Scientist: The target is the BclA C-terminal domain-containing protein from Syntrophomonadaceae, with the sequence: MKIWDISAGAQGVRYRQGRSKPAGHRKAKAGTNNRNINTSRTPLAGITPSESLEAPYLNTSSLGAWGYVYQLGSQTVAVGSNVTFTDNGPLNGIVHMPGGPTIEVTMDGVYKIEFAVYTSQNNPQDWAVVINGVARARFNSAGQTLVAATILNLNAQDRVTIRNVNTIPDPARLREGDVISAYVLIYKLDS

The starting minibinder is: MKSKELSKKIQKAMQEFGKEIAKKDLTSEEREEIWDMMSKLARSASPEDFEKYEKELNEYLEKI

Predicted starting complex, target first:
Amino acid sequence: MKIWDISAGAQGVRYRQGRSKPAGHRKAKAGTNNRNINTSRTPLAGITPSESLEAPYLNTSSLGAWGYVYQLGSQTVAVGSNVTFTDNGPLNGIVHMPGGPTIEVTMDGVYKIEFAVYTSQNNPQDWAVVINGVARARFNSAGQTLVAATILNLNAQDRVTIRNVNTIPDPARLREGDVISAYVLIYKLDS
Amino acid sequence: MKSKELSKKIQKAMQEFGKEIAKKDLTSEEREEIWDMMSKLARSASPEDFEKYEKELNEYLEKI
């Protein structure tokens, strides 16, 4: 059953209406004998005859990059270690191996990186967004929940992790159960 | 830049491989090999590269 065949939104509407057509209108120049008759205008291969050349494409090909990775259940994250994520949600232009810590972007761009960590401890925890091993944004939780975000310029092949950066040797224990205890959402904001 | 269809194929393949990989008990060496192949798959710029890398990763996962 194709009740949610949403790709239908692409049929047919396309994109450039606006162009300048000049002109179409054509023409006849005032001048002298112009023989722009041509003839029947036959469309060339590769250009469409609709003038509207191609449907005014809905710009669904503004290809961004996005990713969602998450941890189900508990883990212990030592100071200096990265959170690992058991599962992938949707990924486009983003690489993550389930069970691992590293999220790689495949395109240069400006990215929003949002993460959450849910711990079973009530003491403060420090976490960082780390790019290629270097902490680029640091955040403090006052308790069991941190949801934080930053925006960074990244290059293709940059590797993103979330690291426990506590200043005391206090490992973080993430929430137990069949729940998401940490996640990362990452989106390319520029096109 | 990748076409819309290629991007959708890559997204679907990455999700399906992620599910398969999550079921395996992998050594460190196997994880590194799979990472390299997934990275190539995600960066595929043509259907031909996608098909090549998809096949390579499938064959590796069948072998282990």

Colleague: All structures and outcomes here are model predictions, untested by experiment.

Scientist: The first trial makes two changes to the binder, p.Met1Gly at the N-terminus and p.Pro47Gln in helix 3. Neither original residue has a steady target contact. What happens?

Colleague: The prediction is about level, so the starting design remains the incumbent. The pose shifts and binder Gln11 meets target Asn92, but neither new residue engages the target.

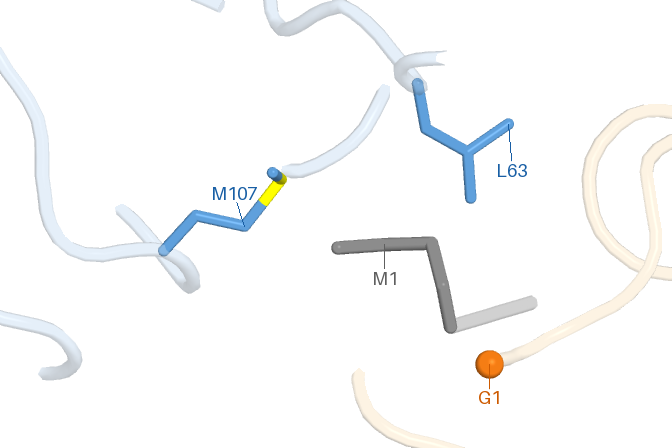
The p.Met1Gly site near target Leu63 and Met107, with the old side chain gray, the new one orange and target residues blue. Here and below, any dashes link polar atoms that lie close in one sampled model; only those that persist from model to model count as bonds in the text.

Scientist: What about p.Lys2Ile with p.Asp49Glu? Lys2 grazes target Leu63, while Asp49 in helix 3 has no regular partner.

Colleague: The calculation finds little difference, and neither change is kept. Binder Gln11 again reaches target Asn92, but Ile2 and Glu49 make no lasting contact.

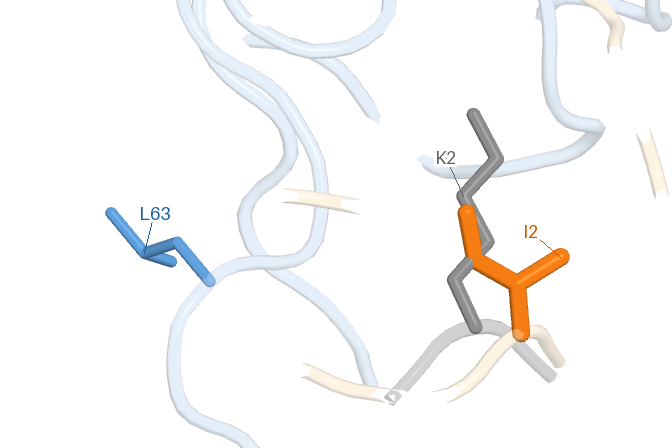
The p.Lys2Ile site beside target Leu63.

Scientist: Next come p.Gln15Ile in helix 1 and p.Ala42Leu in helix 2. Gln15 skims target Gly89 and Pro90, and Ala42 skims target Val95 and Thr106.

Colleague: The pair underperforms in silico, with no reliable placement on the target. Leucine may be too large for alanine's space, though the isoleucine could equally be responsible.

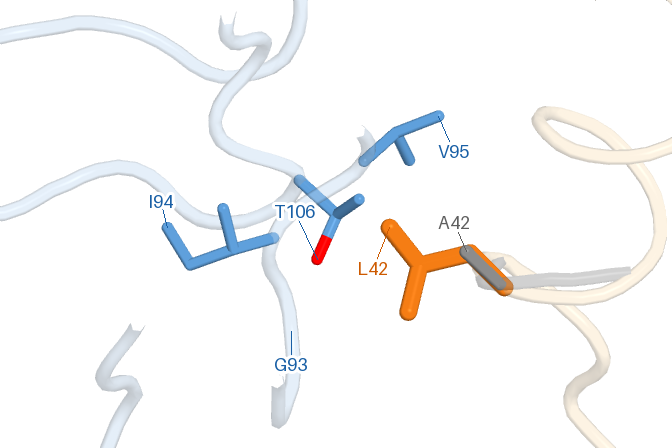
The p.Ala42Leu change overlaid on the earlier pose, near target Val95 and Thr106.

Scientist: And p.Gly18Ala, p.Ile34Phe and p.Ser39Leu? Gly18 in helix 1 brushes target Asn88 and Pro98. In helix 2, Ile34 rests on target Met97 and Ser39 hydrogen-bonds to target Glu104.

Colleague: This variant comes out behind in the prediction, and its pose is uncertain. All three side chains grow, and leucine cannot replace serine's hydrogen bond, so crowding and lost polar pairing are both plausible.

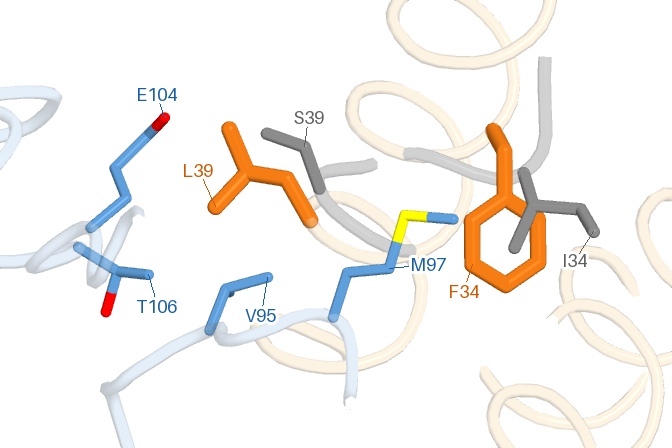
The p.Ser39Leu and p.Ile34Phe sites with target Val95, Met97, Glu104 and Thr106.

Scientist: Now take p.Ser3Thr and p.Ser46Thr in loops, plus p.Glu59Asp in helix 3. Only Ser3 touches the target, lightly, at Leu63.

Colleague: The calculation favors this set, which becomes the incumbent. The pose shifts, binder Met14 leaves target Val95, and none of the new residues holds a target contact. The contacts don't explain the gain.

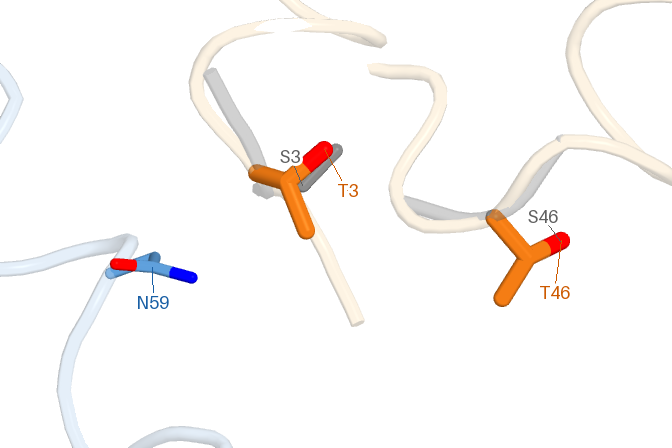
The p.Ser3Thr and p.Ser46Thr sites and target Asn59, with the old binder overlaid on the new pose.

Scientist: How do p.Lys2Leu, p.Leu26His and p.Arg31Tyr fare? Lys2 now lies against target Leu63. Target Met97 is grazed by Leu26, in a loop, and supports Arg31 of helix 2.

Colleague: They fall far behind in the prediction, leaving no trustworthy pose. A rigid tyrosine ring may fit beside target Met97 less well than flexible arginine, but that change isn't isolated.

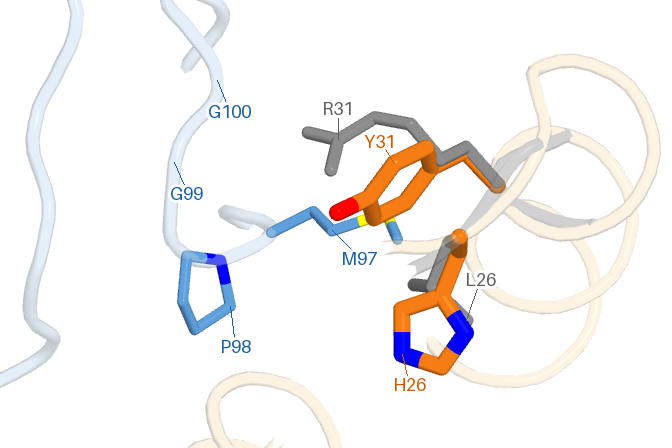
The p.Arg31Tyr and p.Leu26His changes overlaid on the earlier pose, along target Met97 to Gly100.

Scientist: Then there is p.Ala22Arg with p.Glu32Pro. Ala22 in helix 1 sits against target Pro98, and Glu32 in helix 2 has no stable target contact.

Colleague: This pair outperforms the incumbent by a wide margin in silico and takes its place. In a shifted pose, Arg22 keeps the Pro98 contact and extends to a salt bridge with target Asp87. That charge pairing is a likely contributor, although Pro32, without engaging the target, could influence the shape of its helix.

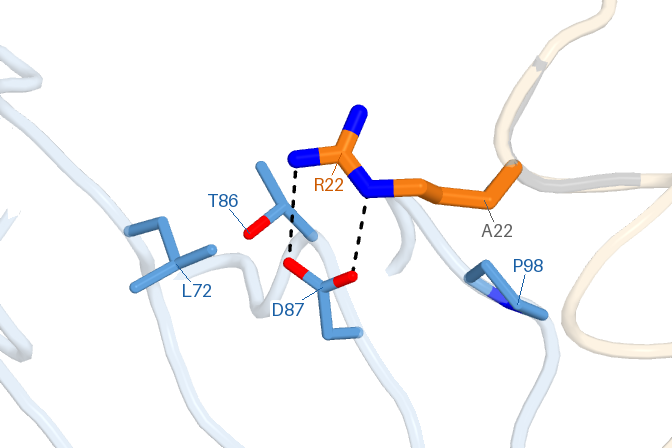
The p.Ala22Arg site with target Asp87 and Pro98, the old binder overlaid on the new pose.

Scientist: What of p.Lys2His and p.Arg43Leu? Lys2 is now free of the target, while Arg43 in helix 2 forms a salt bridge with target Glu104 and leans on target Thr106.

Colleague: They are strongly disfavored by the calculation, which cannot place the binder with confidence. Leucine has no charge to offer Glu104, which may account for part of the drop.

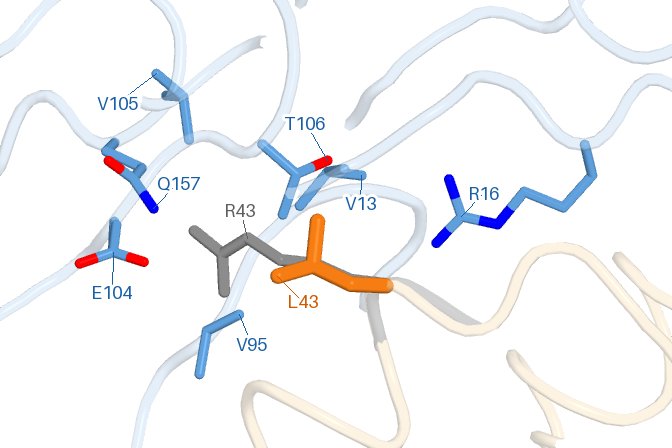
The p.Arg43Leu change overlaid on the earlier pose, near target Glu104, Thr106 and Gln157.

Scientist: Consider p.Met1Glu, p.Lys2Trp and p.Gln11Trp. Met1 now rests on target Asn59, Lys2 has no partner, and Gln11 in helix 1 brushes target Trp66, Leu91 and Asn92.

Colleague: The variant underperforms badly in silico, without a dependable pose. The added charge or either bulky ring could be the cause.

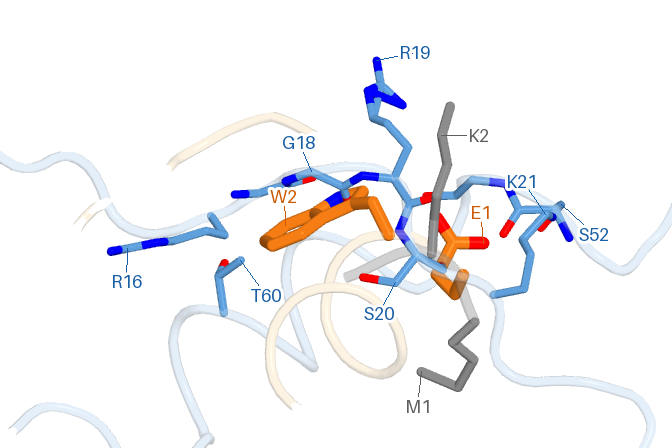
The p.Lys2Trp and p.Met1Glu changes overlaid on the earlier pose, near target Arg16 to Lys21 and Thr60.

Scientist: And p.Met1Leu with p.Arg43Glu? These replace the residues contacting target Asn59 at one site and target Glu104 and Thr106 at the other.

Colleague: They come out far behind in the prediction, with no convincing binding arrangement. Glutamate would put a negative charge near target Glu104, so repulsion is a reasonable suspect, though Met1 changes too.

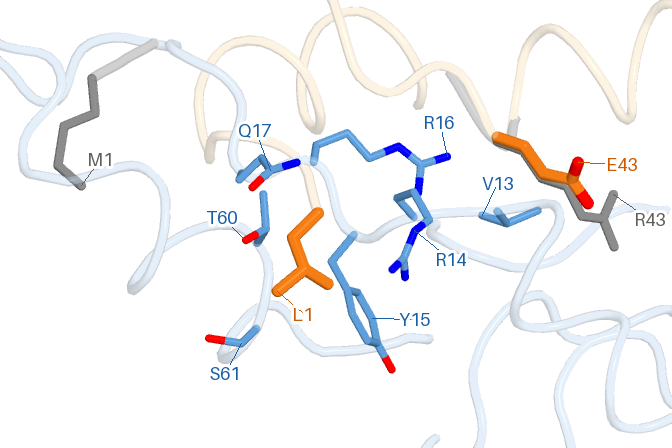
The p.Arg43Glu and p.Met1Leu changes overlaid on the earlier pose, with target Val13 to Gln17, Thr60 and Ser61.

Scientist: Suppose only the tip changes, with p.Met1Ser and p.Lys2Tyr. Of the old pair, just Met1 contacts the target, at Asn59.

Colleague: The calculation disfavors that. The pose moves and neither new residue settles on the target. Losing the Met1 contact may matter here, whereas the starting design, which tolerates glycine, has no such contact to lose.

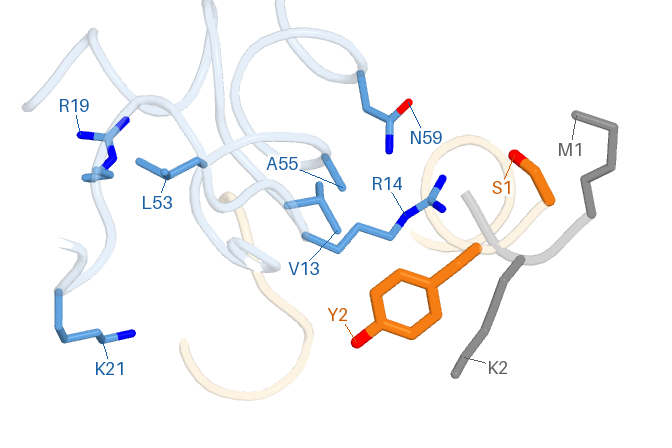
The p.Lys2Tyr and p.Met1Ser sites with target residues including Arg19, Leu53 and Asn59.

Scientist: What about p.Met1Gln and p.Arg22Leu? Met1 touches target Asn59, and Arg22 lies on target Pro98 while pairing with target Asp87.

Colleague: In silico they underperform heavily, and no pose is credible. Leucine could still offer Pro98 a nonpolar surface but cannot form the salt bridge, a plausible cost alongside the loss of Met1.

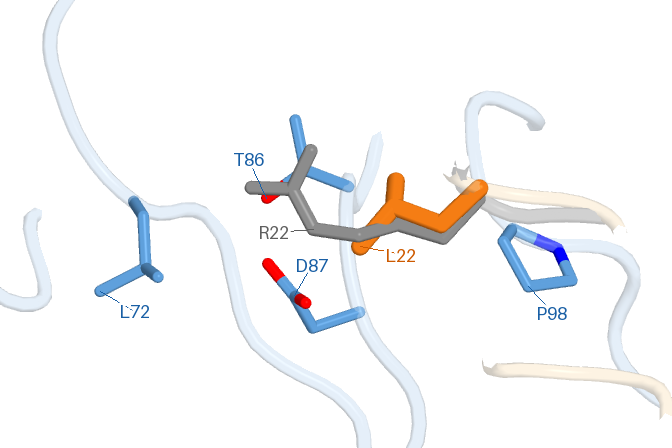
The p.Arg22Leu change overlaid on the earlier pose, near target Asp87 and Pro98.

Scientist: Another trial combines p.Ser7Trp, p.Ile10Asp and p.Arg22Asn, all in helix 1. Ser7 grazes target Leu63 and Asn92, Ile10 has no target partner, and Arg22 holds target Asp87 and Pro98.

Colleague: This too is far behind in the prediction, with its placement unresolved. Asparagine is short and neutral, which fits a need for reach and positive charge near Asp87. However, tryptophan could crowd the interface, and aspartate could weaken the helix.

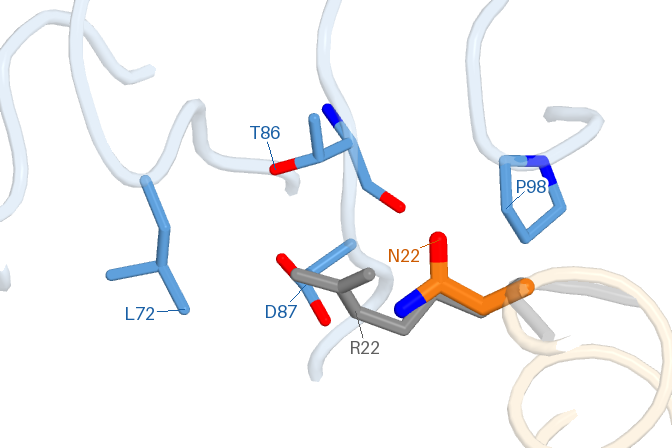
The p.Arg22Asn change overlaid on the earlier pose, near target Asp87 and Pro98.

Scientist: How about p.Gln11Leu, p.Ile21Glu and p.Met38His? Gln11 skims target Trp66, Leu91 and Asn92. Ile21 in helix 1 meets target Pro98, and Met38 in helix 2 meets target Met97.

Colleague: The calculation strongly disfavors them and yields no reliable pose. Met97 and Pro98 form a nonpolar patch on a target loop, and covering it with charged or polar side chains is probably costly.

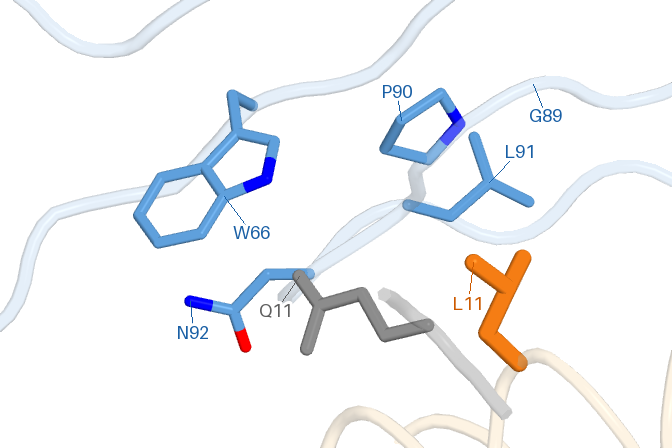
The p.Gln11Leu site with target Trp66, Leu91 and Asn92.

Scientist: And p.Lys2Glu with p.Gln11Met? Lys2 has no steady contact, and Gln11 has only those light ones with target Trp66, Leu91 and Asn92.

Colleague: The pair underperforms sharply in silico, and the binder's position is doubtful. Such faint original contacts don't explain so large a drop.

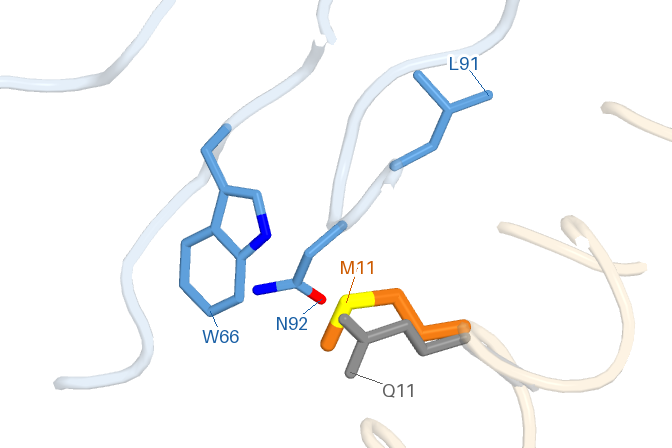
The p.Gln11Met change overlaid on the earlier pose, near target Trp66, Leu91 and Asn92.

Scientist: Next are p.Trp35Phe and p.Glu54Lys. Trp35 in helix 2 covers target Val95, His96, Met97, Thr102 and Glu104, while Glu54 in helix 3 has no target partner.

Colleague: They come out far ahead in the prediction, giving a new incumbent. Phe35 covers much the same patch, leaving target His96 and reaching target Arg159, while Lys54 makes no steady contact. As the pose shifts, binder Met14 regains target Val95, and binder Gln11 and Arg31 hydrogen-bond to target Asn92 and the Pro98 backbone, respectively. Binder Arg43 loses its salt bridge, so that bond appears dispensable here. The smaller ring may let the helices seat better, though the charge reversal could also contribute.

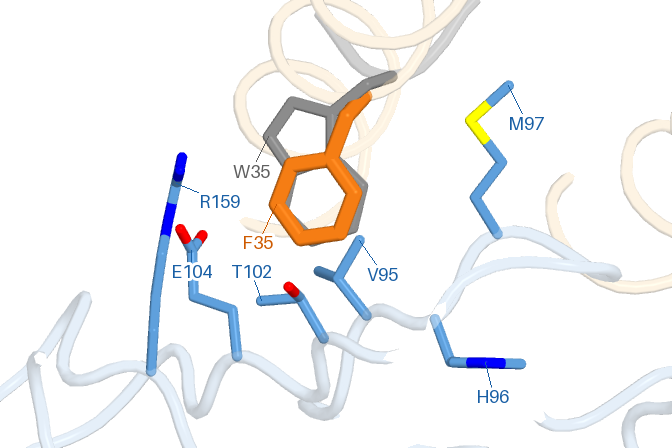
The p.Trp35Phe site among target Val95, His96, Met97, Thr102, Glu104 and Arg159.

Scientist: What follows from p.Lys2Ile with p.Lys63Ala, near the end of helix 3? Neither lysine holds a target contact.

Colleague: The calculation puts them roughly level with the incumbent, which stays. In a shifted pose, Ile2 rests on target Leu63 and Ala63 remains uninvolved, so the added nonpolar contact brings no evident benefit.

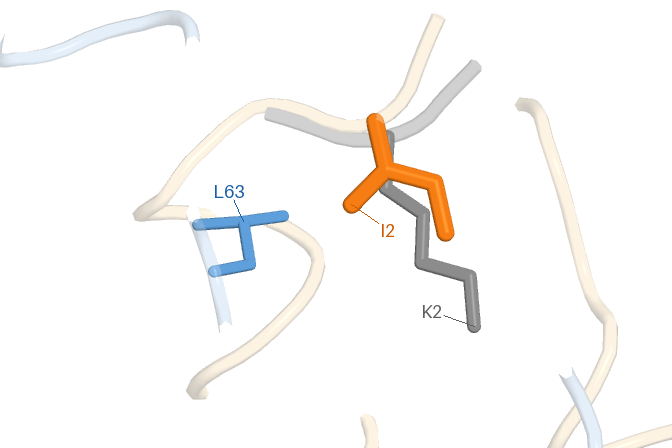
The p.Lys2Ile site and target Leu63, with the old binder overlaid on the new pose.

Scientist: And p.Lys2Ile with p.Gln11Ile? Lys2 is unengaged, while Gln11 lies against target Asn92 and hydrogen-bonds to it.

Colleague: The result is about even in silico, and the incumbent stands. The pose is different, though: Ile11 sits on target Tyr70, Leu72 and Ile180, and Ile2 brushes target Arg175, Val179 and Ile180. The tie therefore says little about whether isoleucine suits the Asn92 site.

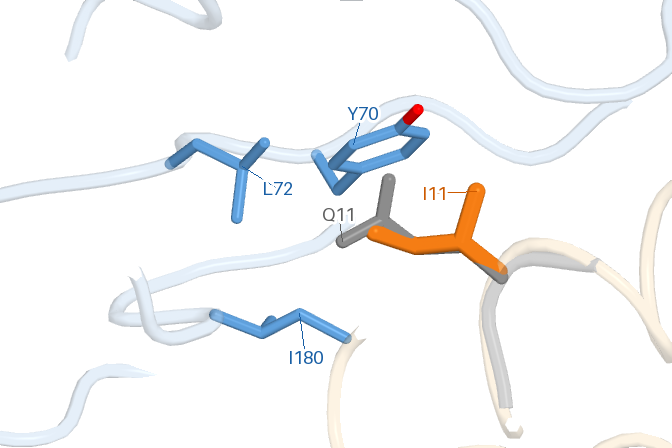
The p.Gln11Ile site with target Tyr70, Leu72 and Ile180, the old binder overlaid on the new pose.

Scientist: Which design is best overall?

Colleague: The one carrying p.Ser3Thr, p.Ala22Arg, p.Glu32Pro, p.Trp35Phe, p.Ser46Thr, p.Glu54Lys and p.Glu59Asp. It is far ahead of the start in the prediction, with a confidently modelled interface. Its sequence is: MKTKELSKKIQKAMQEFGKEIRKKDLTSEERPEIFDMMSKLARSATPEDFEKYKKELNDYLEKI

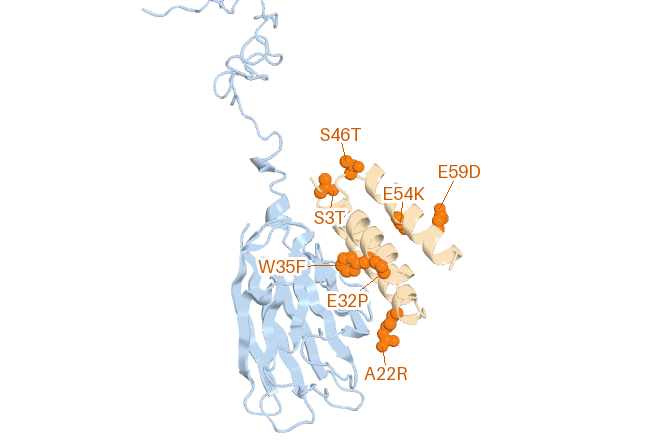
The final complex, with the target pale blue, the binder pale orange and side chains that differ from the start as orange spheres.

Scientist: So what does this target want from a binder?

Colleague: The predictions favor nonpolar cover for target Val95, Met97 and Pro98, supplied by binder Met14, Ile21, Ile34, Met38 and an aromatic ring at position 35, phenylalanine in the best design. Around that patch they favor matched polar partners: binder Arg22 for target Asp87, binder Asp36 for target Arg159, binder Ser39 for target Glu104, binder Ser7 and Gln11 for target Asn92, and binder Arg31 for the target's Pro98 backbone. Binder Arg43, against target Thr106 and Gln157, also seems worth keeping.

They disfavor variants that remove arginine from binder positions 22, 31 or 43, put polar groups on the nonpolar patch, or enlarge small interface residues such as Ser39 and Ala42. Because the changes come in groups, each preference for a single position remains an inference.